Changing a minibinder against an IrrE N-terminal-like domain-containing protein

The target was an IrrE N-terminal-like domain-containing protein from Gammaproteobacteria, possibly a single domain of it: MEKAINTILNFFDEISLPYQLVHLDDKTFLPGIKIDNGGLLIDTEKLLHPGDLLHEAGHIAINPPADRTELSGDMKYAGHTGAEETAAIAWSYAACKYINLDVTVLFHKEGYKGGSSNMIDAFESGGGFGFPLLQYWQMCEANGTPEGYPKMKVWLRSN

The starting minibinder was: MSRFRAFEDIFEDQRDAIKELVKDNNEAAIKFAREMLKWLEKHAKGHDDMIEELEDMLEELEERQ

Modelled complex:
């Protein structure tokens, strides 16, 4: 638990994804996590699933810089598109592989409404889904090459 | 975060991604649809209706070129 959190936070530092360790007074949609002004507010005492940090970071990372300051905790979570969700999942898997994190930390049993095994199967056996959006945004190359997805060229979308 | 529930939900999200992407760039939408079709053919045993729907969508996108 704490080791996985530290690994993820070190990764956020490496890629300059904004976050702050705080105490969250209000209930949040995901325990211990809130998006605020394009960064993460993280309450490590309330955090239940460290892999959720990667998924939420994915939502920030795949948004254009101009839109990130508009990202905040509740309506953006509830209202994001299937395209955004798909891309955030692909990003989070790439991050999981990059930091050598157990994929079940990301696709945990209490996530994805029971669909985590399907996610693991899709990404671990066939290269996953959603990476064409990341490729379109010039964040990675096509899968099937040595330098292709899940390897990333850019972690934060530039435009 | 926990929007995906079943394989069908994954398909719907990817189909919606194609529809959004075509608003920006038809060629990029075609590329996404082709990669999605490859993924479905590999992983979607028993989901021939989804493959047919995507093939029809891809045909329509290609005719717009």

Nothing was tested at the bench; all structures and effects on binding are model predictions.

The first candidate, S2H/F32Y, was flagged as making little difference to predicted affinity. The starting binder had no reliably modelled position on the target. In the candidate, Y32 on the binder's second helix lay against the target's G130, P132 and L133, while H2, in its opening loop, grazed the target's E85. These contacts brought no clear advantage, so the start remained the incumbent, the design to beat.

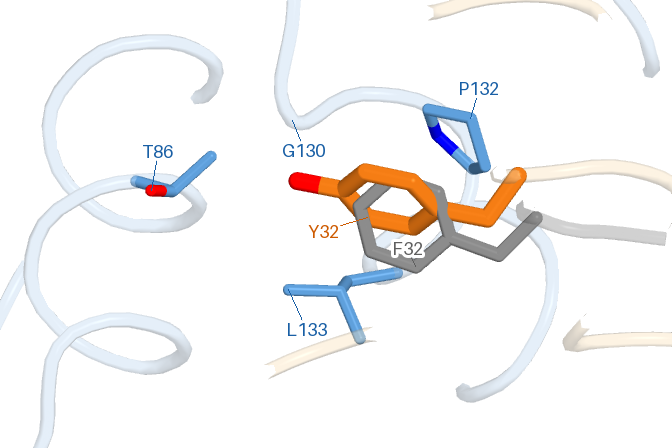
F32Y near target T86, G130, P132 and L133, with the old side chain gray, the new one orange and target residues blue. In every panel, a dashed line is a polar contact in that particular model; the description keeps to bonds found in a majority of the models.

R3L/Q14H was likely a setback for binding. It removed a positive charge from the opening loop and put an imidazole ring on the first helix. Neither candidate nor incumbent docked convincingly, so contacts could not explain the decline.

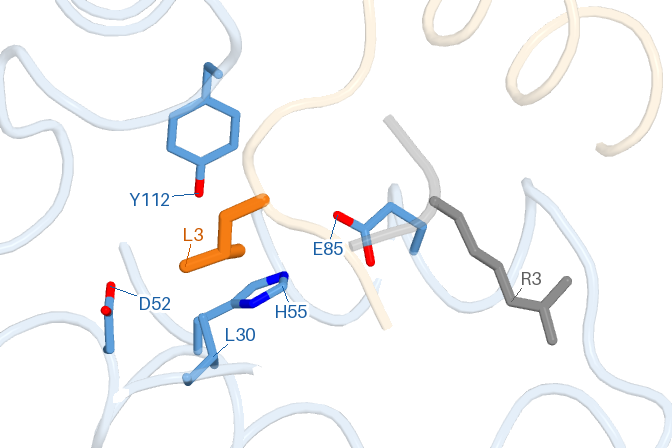
R3L near target H55, E85 and Y112, with the old binder laid onto the new pose.

When introduced into this binder, F7H/L21K impaired predicted binding. Again there was no trustworthy pose. Both changes made hydrophobic positions on the first helix more polar, which may have removed surface useful for packing.

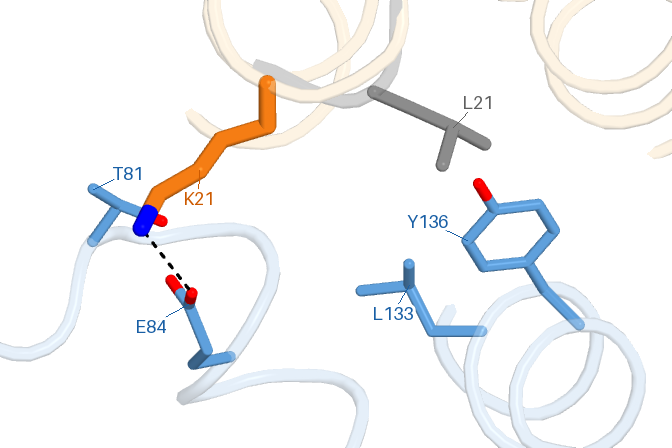
L21K near target T81, E84, L133 and Y136.

In a word, the prediction for M1N/R5M was neutral. The opening loop exchanged a methionine for a polar amide and an arginine for an uncharged chain. The binder still had no dependable placement, and the incumbent stayed.

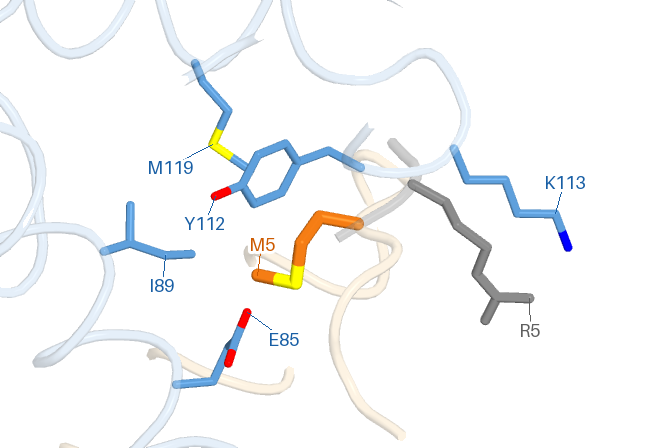
R5M near target E85, Y112 and K113.

F32V/E35I was flagged for a possible loss of predicted affinity. Both new residues on the second helix were beta-branched, a shape that helices accommodate relatively poorly. That may have contributed, but no credible interface was available to interpret.

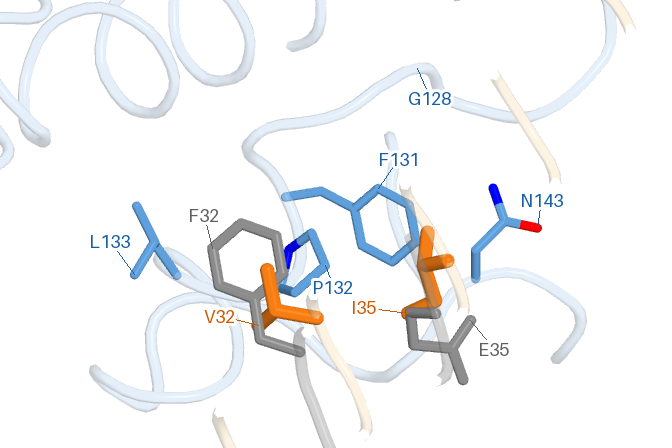
F32V/E35I near target F131, P132 and L133.

Q14E/F32A was likely an improvement in binding, and it became the incumbent. The binder now had a credible pose. E14 on the first helix touched and hydrogen-bonded to the target's T86, while A32 on the second rested on the target's P132. A carboxylate is a good partner for a threonine hydroxyl, and alanine may have let the helix approach the proline closely. Because the changes came together, neither could take the credit alone.

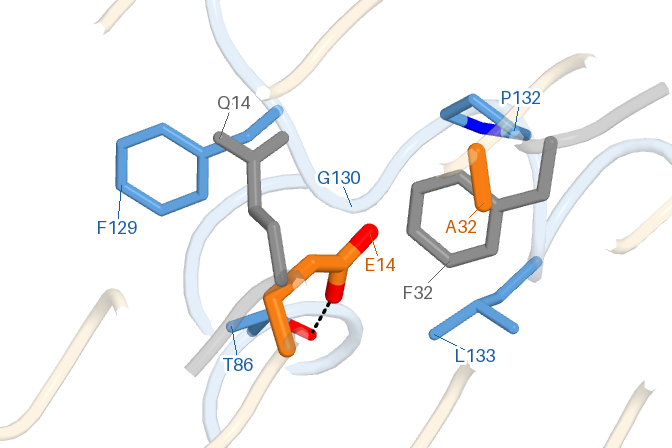
Q14E/F32A near target T86, F129, G130 and P132.

Introducing A32G/H43I weakened modelled binding. In the incumbent, A32 had met the target's P132, and H43, farther along the second helix, had lain against the target's N118, D121 and A122. The candidate could not be placed with confidence. Glycine removed the contacting methyl group and may have loosened the helix, while isoleucine offered nothing polar to a partly polar patch.

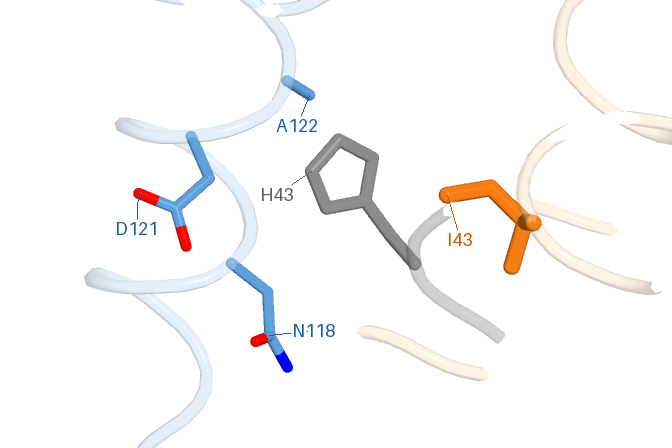
H43I near target N118, D121 and A122.

The one-word forecast for R5T/A17L was worse. The binder's R5 had formed a salt bridge with the target's E85, and A17 on the first helix had sat against the target's A83. With the changes, the pose became uncertain. Threonine could supply neither arginine's reach nor its charge, and leucine may have crowded a spot where two alanines had met.

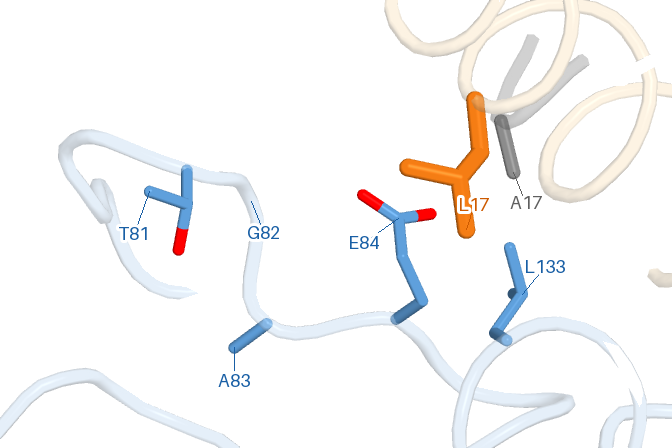
A17L near target G82, A83 and L133.

D13Y/A28D was flagged for a large gain in predicted affinity and became the incumbent. On the first helix, D13 had touched the target's G82 and E85; Y13 kept those partners and reached T86 too. Replacing an acid beside a target acid with a broad, neutral ring plausibly relieved repulsion and improved packing. On the second helix, D28 lay against the target's Y136, as alanine had.

The pose also shifted. The binder's F7 met the target's M119, and its E14 gained contact with the target's F129 and a hydrogen bond to the G130 backbone. Meanwhile, the binder's N25 left the target's Y136, and its K31 left the target's P132 and Q135. The gain may therefore have reflected the whole rearrangement.

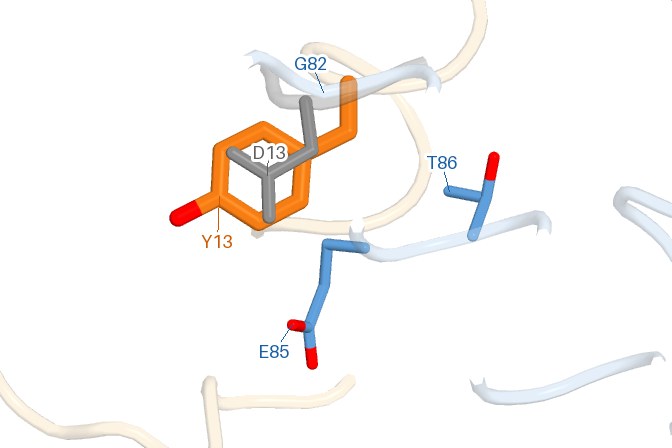
D13Y near target G82, E85 and T86.

I10E/L21M was likely a major setback for binding. On the binder's first helix, I10 had nestled against the target's M119 and F129, and L21 against its L133 and Y136. No reliable pose survived. Burying a charge among nonpolar side chains is costly, making E10 a natural suspect, although the more flexible methionine may also have fitted less well than leucine.

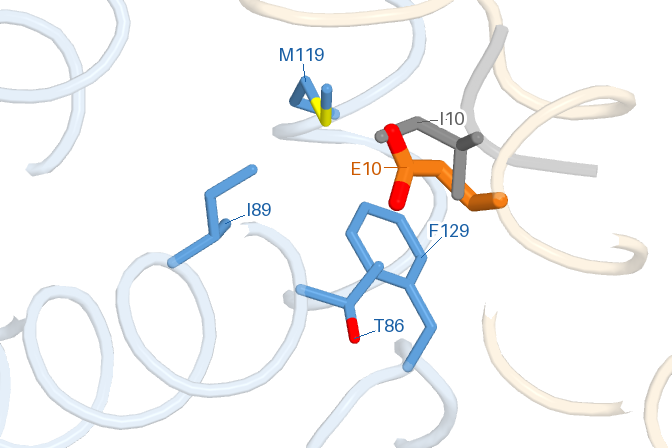
I10E near target T86, I89, M119 and F129.

In this binder, E14Y/E35S was predicted to impair binding. Y14 kept glutamate's contacts with the target's T86 and F129, still hydrogen-bonded to the G130 backbone, and packed against G130 as well. S35 touched the target's P132, as E35 had. Elsewhere, the binder's D24 stopped packing against the target's Y136. Such modest differences did not clearly explain the decline.

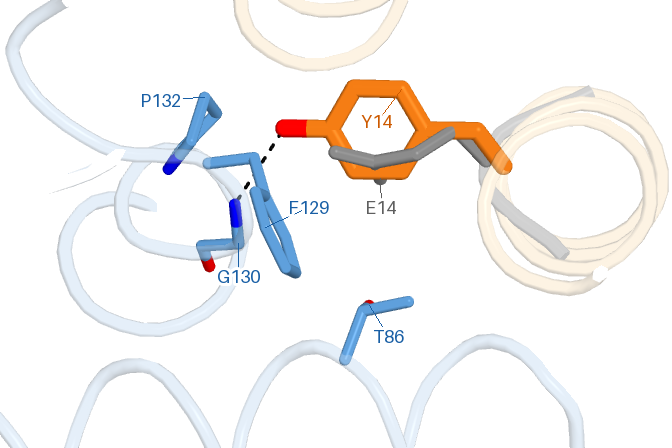
E14Y near target T86, F129, G130 and P132.

Summed up briefly, the prediction for D24V/M36L was much worse. D24, late in the first helix, had rested against and hydrogen-bonded to the target's Y136, while M36 on the second helix had covered the target's P132 and L133. The candidate lacked a convincing pose. Valine's side chain could not make that hydrogen bond, and branched leucine may have fitted awkwardly where methionine could bend.

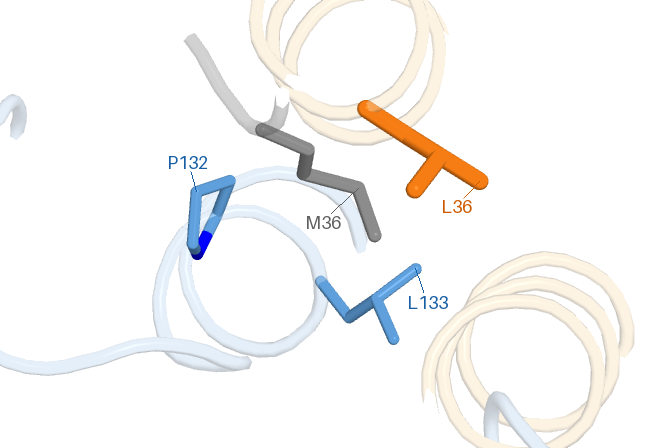
M36L near target P132 and L133, with the variant laid onto the earlier design's pose.

E35Q/M36S was flagged for a possible gain in predicted affinity and took over as incumbent. Q35 retained the contact with the target's P132 and added a hydrogen bond to the target's Q135, a pairing suited to amides, which both donate and accept. S36 only brushed P132, giving up methionine's packing there and on L133, so bulk at this position seemed dispensable.

Elsewhere, the binder's R5 gained a hydrogen bond to the target's H80 and its D16 settled against the target's G82 and A83, while its E14 lost packing against the target's T86. The two changes were not tested separately.

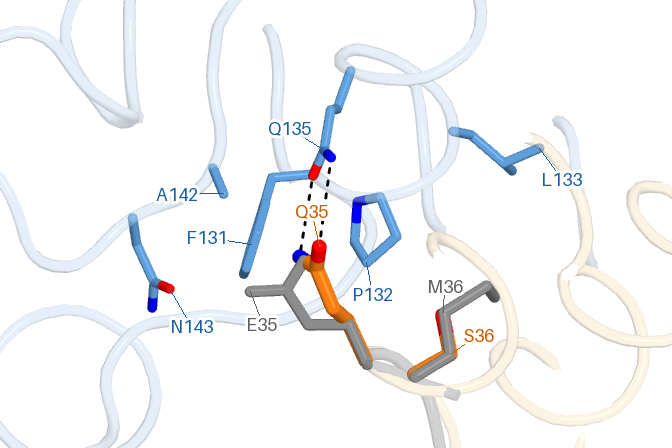
E35Q/M36S near target P132, L133 and Q135.

R3M/F7L was likely a step backward for binding. Binder position 3 stayed peripheral, grazing the target's N118 instead of F29. F7 had touched the target's N118 and M119, but the smaller L7 reached only N118. The binder's R5 also lost its hydrogen bond to the target's H80 and its packing and salt bridge with E85. A new salt bridge from binder D9 to target K113 apparently did not compensate.

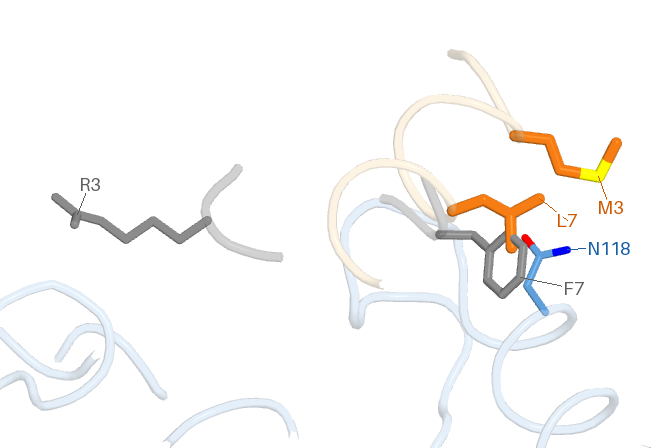
R3M/F7L near target N118, with the old binder laid onto the new pose.

When introduced, I10Y/H43Y left predicted binding about the same. Y10 kept isoleucine's contacts with the target's M119 and F129, extended to I89, Y112 and E85, and hydrogen-bonded to E85. Whereas H43 had by then only skimmed the target's G126, Y43 lay against its D121, A122 and S125 and hydrogen-bonded to its N118 backbone.

The binder's F7 and F11 also gained contact with the target's F129, and its Y13 with T86. However, binder E14 lost its hydrogen bond to T86, and binder D16 left the target's G82 and A83. The gains and losses may have cancelled, and the incumbent stayed.

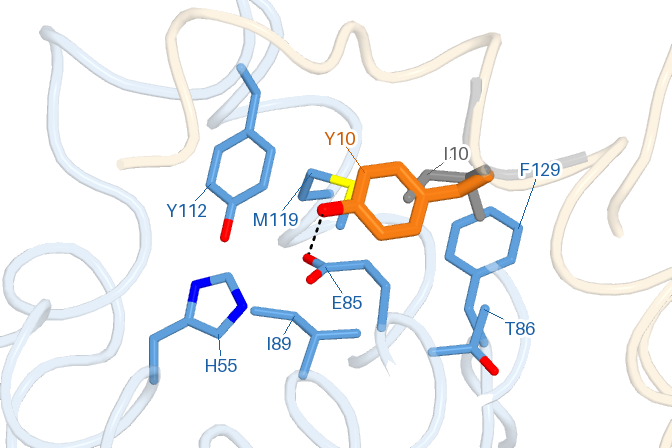
I10Y near target E85, I89, Y112, M119 and F129.

The short forecast for E20S/N26L was much worse. E20 on the first helix had leaned on the target's A83, and N26, in the loop between the binder's helices, had hydrogen-bonded to the target's Y136. The candidate had no dependable pose. Serine may have been too short to reach A83, while leucine lacked the amide for that bond and may have disturbed the turn.

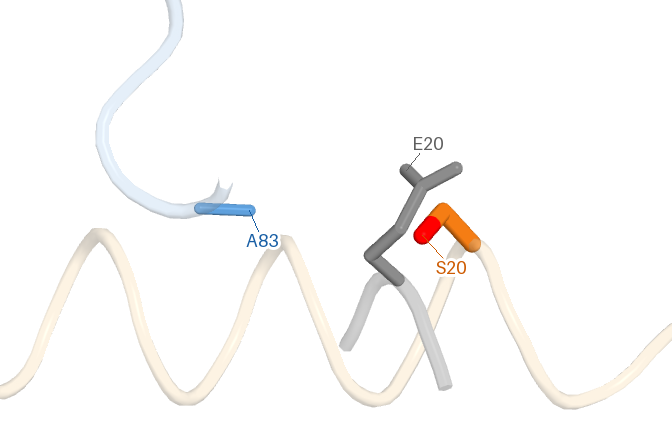
E20S near target A83, with the variant laid onto the earlier design's pose.

The best design overall carried Q14E/F32A, D13Y/A28D and E35Q/M36S. Its predicted binding was far better than the start's, and its interface was modelled with confidence.

Its sequence was: MSRFRAFEDIFEYERDAIKELVKDNNEDAIKAARQSLKWLEKHAKGHDDMIEELEDMLEELEERQ

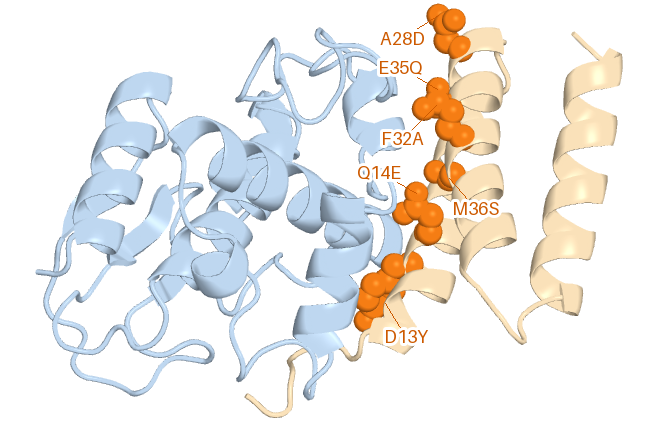
The final complex, with the target pale blue, the binder pale orange and side chains that differ from the start shown as orange spheres.

For this target, the predictions favored nonpolar packing bordered by specific polar contacts, though the paired changes left each individual preference an inference. Binder F7, I10 and W39 covered the target's M119 and F129 patch, with tyrosine also tolerated at position 10, and binder L21 met the target's L133 and Y136. Small alanines suited binder positions 17 and 32, opposite the target's A83 and P132, and serine sufficed at 36.

Along the target's stretch from H80 to T86, the favored binder offered a positive R5 to E85, an aromatic Y13 to G82 and E85, and D16 and E20 to A83. Its E14 hydrogen-bonded to the target's T86 and G130 backbone. Binder D24 and N26 supplied polar partners for the target's Y136, with D28 and A29 packed alongside, and binder Q35 paired with the target's Q135.

The predictions argued against candidates that put charge at binder positions 10 or 21, shrank F7 or E20, enlarged A17, placed glycine at 32, or made D24 or N26 hydrophobic. Extra contacts alone were no guarantee of better predicted binding, especially when established ones were lost.